# Mutating a nanobody against a HotDog domain

A leucine lies exposed on a strand of the target, with glutamates close by, giving this site both a greasy patch and a negative charge. The target is an acyl-CoA thioesterase-like N-terminal HotDog domain-containing protein from Pseudomonadota, and the binder is a 121-residue nanobody. All structures and binding effects here are computed, and none is measured.

Target sequence: MNTTSLALFIEQSPYALNYGTEILSAEEYVECVTQWREIFTGNPLLRAWHGGIVSGVLELTGTLAAIRAANNQNCGLISINTSYLRPTSGDKAMFSRANIVRSGKQIQTINAVAWQNSLEEPTAIASLTFVNAR

Starting nanobody: QVQLVESGGGLVQAGGSLRLSCAASGFTFRIENMAWYRQAPGKEREWVAAINVDDGSTRYADSVKGRFTISRDNAKNTVYLQMNSLKPEDTAVYYCNVITADDKGTRSSYWGQGTQVTVSA

Here is the predicted structure of the unmutated complex.
Amino acid sequence: MNTTSLALFIEQSPYALNYGTEILSAEEYVECVTQWREIFTGNPLLRAWHGGIVSGVLELTGTLAAIRAANNQNCGLISINTSYLRPTSGDKAMFSRANIVRSGKQIQTINAVAWQNSLEEPTAIASLTFVNAR
Amino acid sequence: QVQLVESGGGLVQAGGSLRLSCAASGFTFRIENMAWYRQAPGKEREWVAAINVDDGSTRYADSVKGRFTISRDNAKNTVYLQMNSLKPEDTAVYYCNVITADDKGTRSSYWGQGTQVTVSA
């Protein structure tokens, strides 16, 4: 499934449209950018992204990777485990990447990472498990 | 040394057209994505349209679909926004955004200074 087909999934998903996430690449990995919005504020004193928004973007990025790998839009998330490594700073874009760890007939395991300055300094990581519907 | 210069804004009557340009210069890393955003008075900046430089795919916000067209001049690192059937609610400062990438996964986001579009009833 190519970048155009993944973009159509975003266009048909009110949840995905709400983030304003853009797909940058879907070659080896699915990679995205999400621009800062004031409504994403989690800690107003630090001006940092709300952790729920960060995890939601990692879920979206992981969903795109699952759909691409399975060539099947009927993938359901059954678990996401997000670790917040450092604050995701406000007023800056957030980049995300997802890659397949394992892809079985019914179950896919995906890793996702969020960063702002360098991929070597992630702000959050997630492990996701998807089930392919029949 | 990096510069993004928007132009083409102005005052236009409802139903009219404008063409915005964003000329990108001074970039040493590969441009990966070019996009238009807008900010109306008292509102947050919102995404309008984007073009992926690698595959040429385009995407639009629902509010502008069918009326706006994003395009790129491959030779000049210039992105355009053709805006047709303009409405008063399209009144905003329009900003160009560029995402660059290097071969090590480092990405940067750049913004222009904006160009005013005003649509009178």

Numbering runs sequentially along each chain and follows no antibody scheme. Each mutant is compared with the parent, meaning the best design so far.

## R107W+S108Y

What happens when CDR3 takes two aromatic side chains through R107W+S108Y?

Prediction: The mutant scores far below the parent and has no reliable binding mode. Binder Arg107 lies against target Leu24, Glu31 and Phe95, forming a salt bridge with Glu31. Tryptophan cannot supply that charge, a plausible cost, although Tyr108 may contribute too.

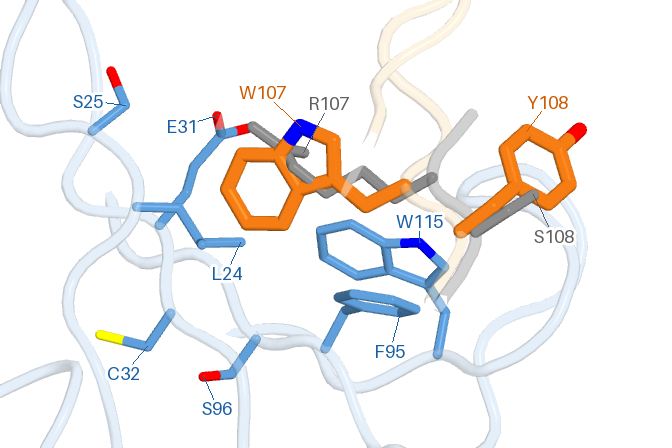
R107W+S108Y is overlaid on the parent's pose, with old side chains gray, new ones orange, and target residues including Leu24, Glu31 and Phe95 blue. These views use one predicted model apiece and draw its polar contacts as dashes; the discussion ignores those that don't recur across predictions.

## E32W+R107V

How does E32W+R107V, making a CDR1 and a CDR3 position hydrophobic, fare?

Prediction: The predicted effect is strongly negative. Replacing binder Glu32 removes a like charge near target Glu31, but valine at 107 gives up the salt bridge to that same glutamate. The complex cannot be modelled with confidence, and the two effects cannot be separated.

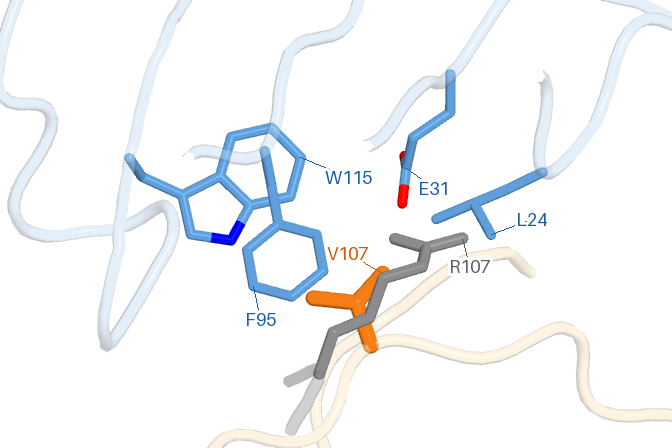
R107V is shown with target Leu24, Glu31, Phe95 and Trp115.

## N97D+I99Y+S108D

What do two acids and a tyrosine, N97D+I99Y+S108D, do in CDR3?

Prediction: They are predicted to be very harmful. In the parent, Asn97 hydrogen-bonds to target Gln35, while Ile99 rests on target Leu24, Val33 and Phe95. Tyrosine may crowd this patch and the aspartates may repel an acidic surface, though the mutant's placement is too uncertain to tell.

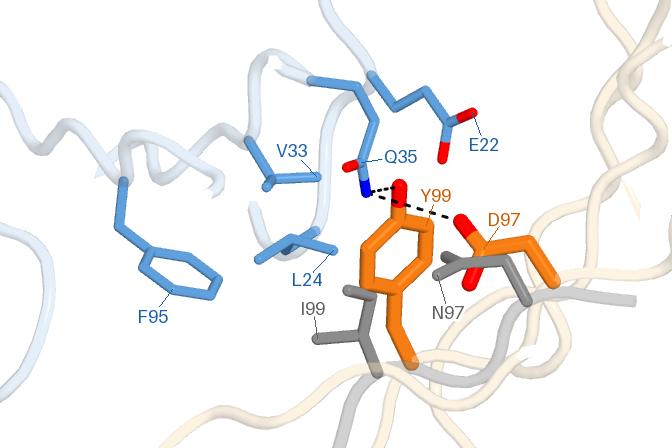
I99Y and N97D appear with target Glu22, Leu24, Val33, Gln35 and Phe95.

## T106I

Does the single CDR3 mutation T106I matter?

Prediction: It scores below the parent, with no dependable pose. Binder Thr106 only grazes target Asn117, so the contacts do not explain the result. Perhaps this peripheral position prefers a polar side chain.

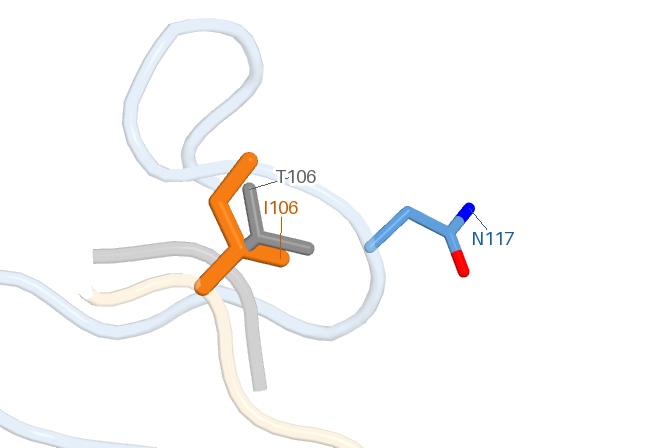
T106I is shown beside target Asn117.

## F29G

What follows when F29G removes an aromatic ring from CDR1?

Prediction: The mutation is predicted to be helpful, and it joins the parent. Neither residue at 29 makes steady contact with the target, so the effect is presumably indirect, perhaps through loop flexibility. Target Glu22 trades a hydrogen bond with binder Tyr37 for one with Trp47. Binder Glu44 loses its bond to the target Glu38 backbone, and binder Arg107 leaves target Leu24.

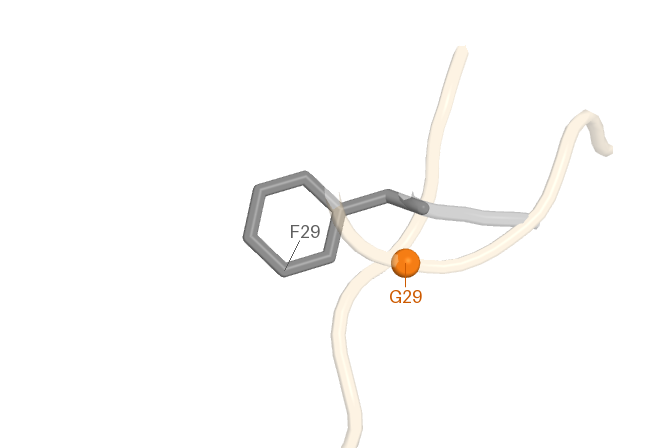
F29G is shown with no target residue near enough to draw.

## A35R

How does a long, positive side chain do in CDR1, as A35R?

Prediction: The predicted effect is large and negative. Binder Ala35 sits just within reach of target Glu22, so arginine might seem a natural partner, yet no credible complex emerges. There is probably too little room for it.

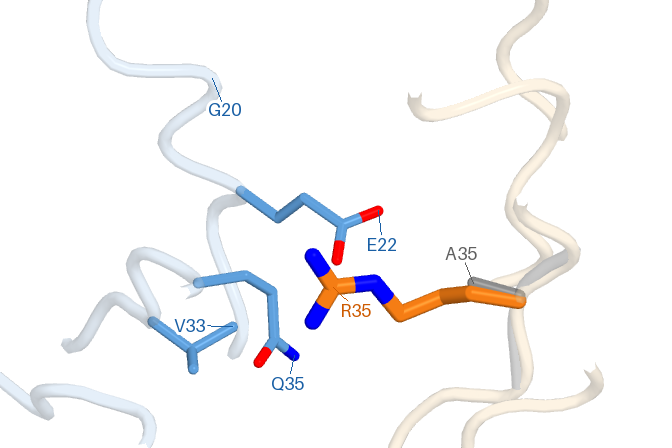
A35R is overlaid on the parent's pose near target Glu22, Val33 and Gln35.

## N97D

What does N97D do by itself in CDR3?

Prediction: This mutant scores far below the parent. Binder Asp97 keeps the hydrogen bond to target Gln35 but brings a negative charge close to target Glu22. Elsewhere, binder Asp55 loses its bond to target Thr3. Since asparagine and aspartate have nearly the same shape, repulsion is the likely cause.

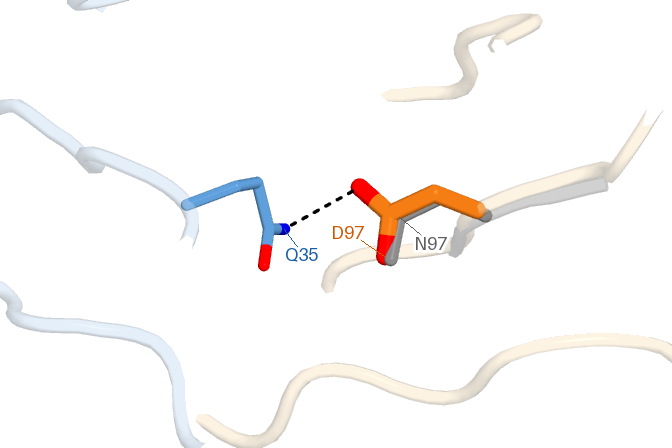
N97D appears with target Gln35.

## N33K

How is a lysine in CDR1, N33K, received?

Prediction: It is predicted to be very harmful, leaving the binding mode unresolved. Binder Asn33 leans on target Leu24. Although target Glu22 is nearby, a long, charged side chain may be hard to bury beside the leucine.

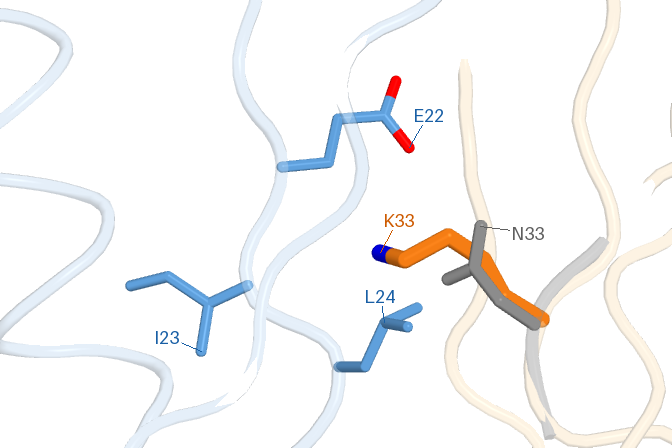
N33K is shown with target Glu22, Ile23 and Leu24.

## D55Q+S57V+R59W

What comes of a less polar CDR2, with D55Q+S57V+R59W?

Prediction: The combination scores far below the parent and cannot be placed reliably. This loop faces the target's N-terminal helix: binder Asp55 hydrogen-bonds to Thr3, Ser57 brushes Thr3 and Thr4, and Arg59 forms a salt bridge with Glu11. Losing the polar pairings could explain the drop, but no single mutation can be blamed.

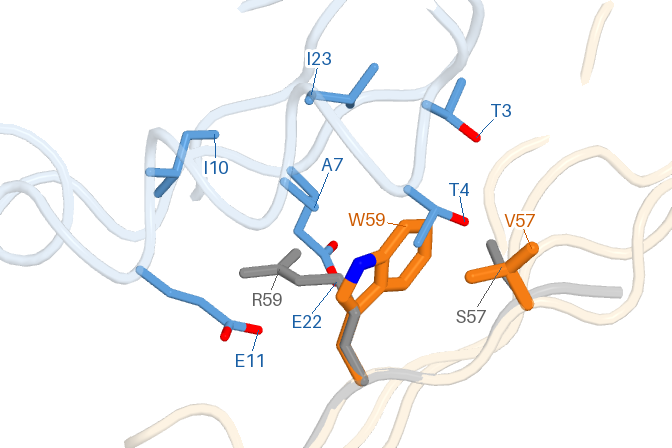
R59W and S57V are overlaid on the parent's pose near target Thr3, Thr4, Ala7 and Glu11.

## E32R+T106N

What results from E32R+T106N, a charge reversal in CDR1 and a polar swap in CDR3?

Prediction: The predicted effect is positive, and both mutations are carried forward. Binder Glu32 sits near the like charge of target Glu31, whereas Arg32 hydrogen-bonds to the target Leu24 backbone. Asn106, like the threonine, only skims target Asn117 and Ser118.

Elsewhere, binder Tyr37 regains its bond to target Glu22, binder Gly105 pairs backbones with target Leu119, and binder Arg107 settles against target Trp115. Relief of repulsion is a reasonable explanation, though E32R is not tested alone.

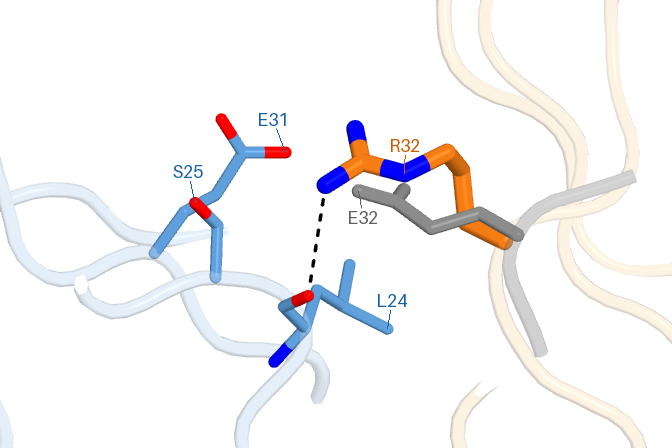
E32R appears with target Leu24, Ser25 and Glu31.

## S109T

How much difference does one added methyl group, S109T, make in CDR3?

Prediction: It is predicted to be very harmful. Binder Ser109 hydrogen-bonds to target Gln35, while threonine makes only glancing contact with target Gln35, Ala93 and Phe95. The backbone bonds from binder Gly105 to target Leu119 and from binder Arg107 to target Asn117 also disappear, suggesting that the branched side chain displaces the loop.

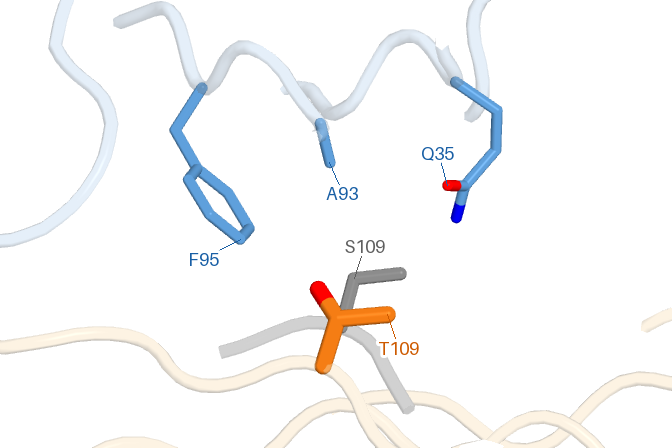
S109T is shown with target Gln35, Ala93 and Phe95.

## N33L+S57Y+S108D

What happens when N33L+S57Y+S108D alters all three CDRs?

Prediction: The mutant scores above the parent and replaces it. Binder Leu33 gives up asparagine's hydrogen bond to target Glu22 and nestles against Glu22 and Leu24. Binder Tyr57 exchanges serine's bond to target Thr3 for packing against Thr4 and Ala7. Binder Asp108 stays at the fringe, near target Phe95 and Asn117.

Binder Tyr37 also loses its bond to target Glu22, and binder Lys65 its salt bridge to target Glu11. Added nonpolar contact may outweigh these losses, but the credit belongs to the set.

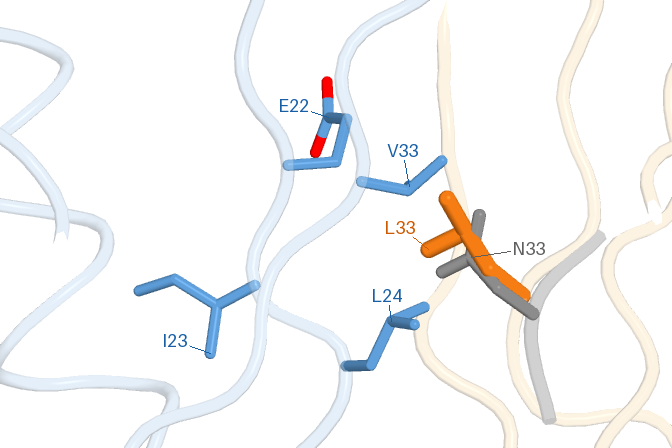
N33L appears with target Glu22, Ile23, Leu24 and Val33.

## G105Y

What is the effect of giving a CDR3 glycine a ring, through G105Y?

Prediction: The predicted effect is negative. Binder Tyr105 keeps the backbone pairing with target Leu119 and adds packing against Leu119 and Glu120, but glycine's backbone bond to target Trp115 is gone. That bond, or the loop shape glycine allows, seems worth more than the extra surface.

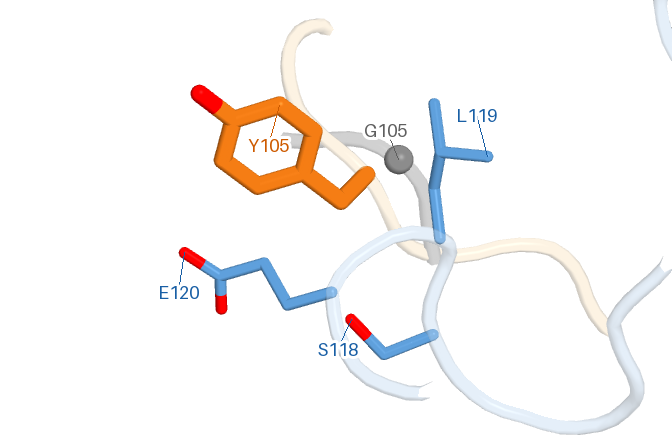
G105Y is shown with target Ser118, Leu119 and Glu120.

## I99L+R107I+S109Y

How does a more hydrophobic CDR3, I99L+R107I+S109Y, compare?

Prediction: It scores far below the parent, with no trustworthy pose. The mutations reshape binder Ile99 on the target's hydrophobic patch, remove the charge that pairs with target Glu31, and replace the serine bonded to target Gln35 with a large ring. Any of these could be responsible.

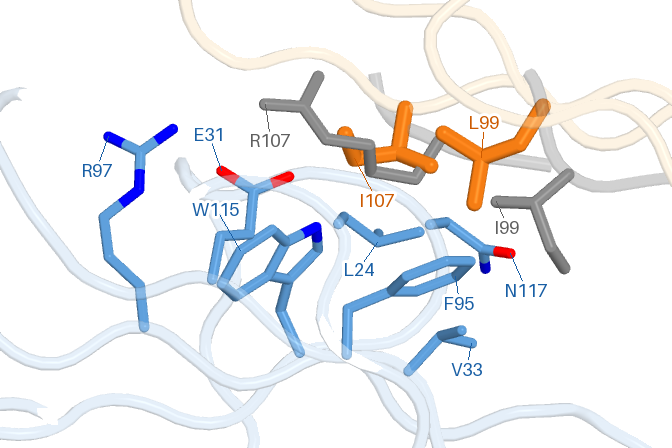
R107I and I99L appear with target residues including Leu24, Glu31, Val33, Phe95 and Trp115.

## L33I+N97R+D108P

What does L33I+N97R+D108P do across CDR1 and CDR3?

Prediction: The trio is predicted to be very harmful, and its docking is uncertain. Isoleucine moves the branch point of a side chain resting on target Glu22 and Leu24. Arginine is much longer than the asparagine bonded to target Gln35, and proline restricts the CDR3 backbone. Their separate costs are unknown.

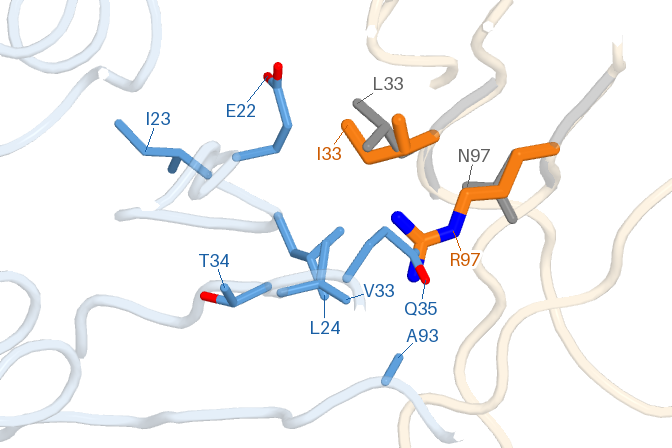
L33I and N97R are overlaid on the parent's pose near target Glu22, Leu24, Val33 and Gln35.

## L33W+D55G

What if L33W+D55G enlarges a CDR1 side chain and removes one from CDR2?

Prediction: The predicted effect is strongly negative. Binder Trp33 still contacts target Glu22 and Leu24, but Gly55 lacks aspartate's bond to target Thr3. Although binder Arg59 gains contact with target Ala7, binder Trp47, Asn52 and Ser109 lose their respective bonds to target Glu22, the Ile23 backbone and Gln35. The bulky ring may shift the interface, or glycine may loosen CDR2.

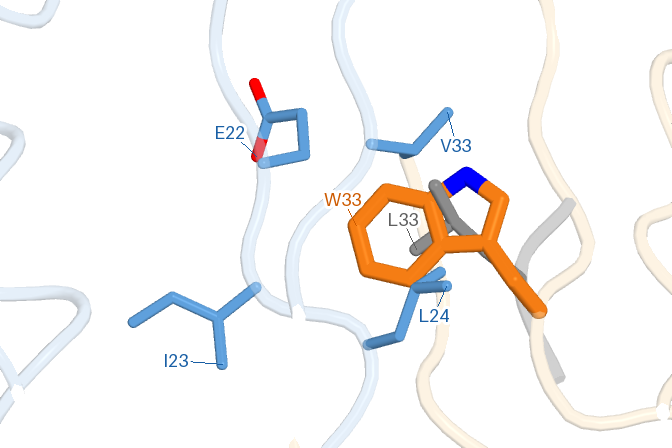
L33W is shown with target Glu22, Ile23, Leu24 and Val33.

## F29G+E32R+N33L+S57Y+T106N+S108D

The best design overall carries these six mutations. It scores far above the starting nanobody, and its interface is predicted with confidence.

Final sequence: QVQLVESGGGLVQAGGSLRLSCAASGFTGRIRLMAWYRQAPGKEREWVAAINVDDGYTRYADSVKGRFTISRDNAKNTVYLQMNSLKPEDTAVYYCNVITADDKGNRDSYWGQGTQVTVSA

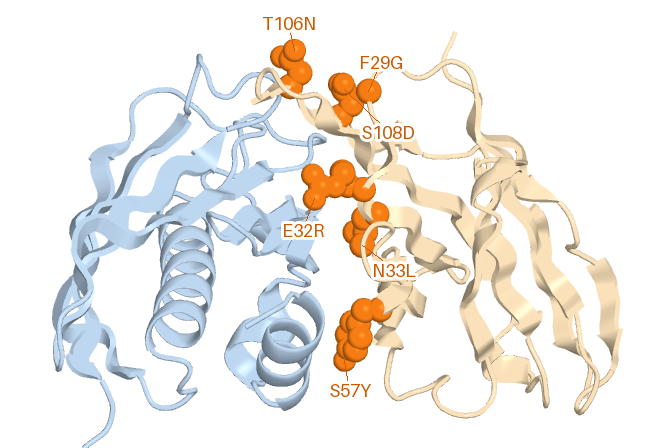
The final complex has the target in pale blue and the binder in pale orange, with side chains that differ from the start as orange spheres.

## What this target wants from a binder

The predictions favor medium-sized aliphatic side chains at the centre: binder Ile99 on target Leu24, Val33 and Phe95, and binder Leu33 on target Glu22 and Leu24. Target Gln35 suits small, neutral hydrogen-bonding partners, binder Asn97 and Ser109, with Trp111 alongside.

Around this centre, the favored design answers the target's glutamates. Binder Arg107 pairs with Glu31, Arg59 with Glu11 and Glu22, and Trp47 hydrogen-bonds to Glu22. Binder Arg32 and Asn52 bond to the target backbone around Leu24, while binder Asp55 and Tyr57 meet the N-terminal helix. Glycine is favored over the aromatic alternatives at binder positions 29 and 105.

The predictions disfavor an acid at binder position 97, branching at 109 and isoleucine at 106. Every mutant replacing Arg107 also fares badly, though always alongside other mutations. Positive charge appears to need the right setting, since lysine at 33 and arginine at 35 are both predicted to be very harmful despite a nearby target glutamate.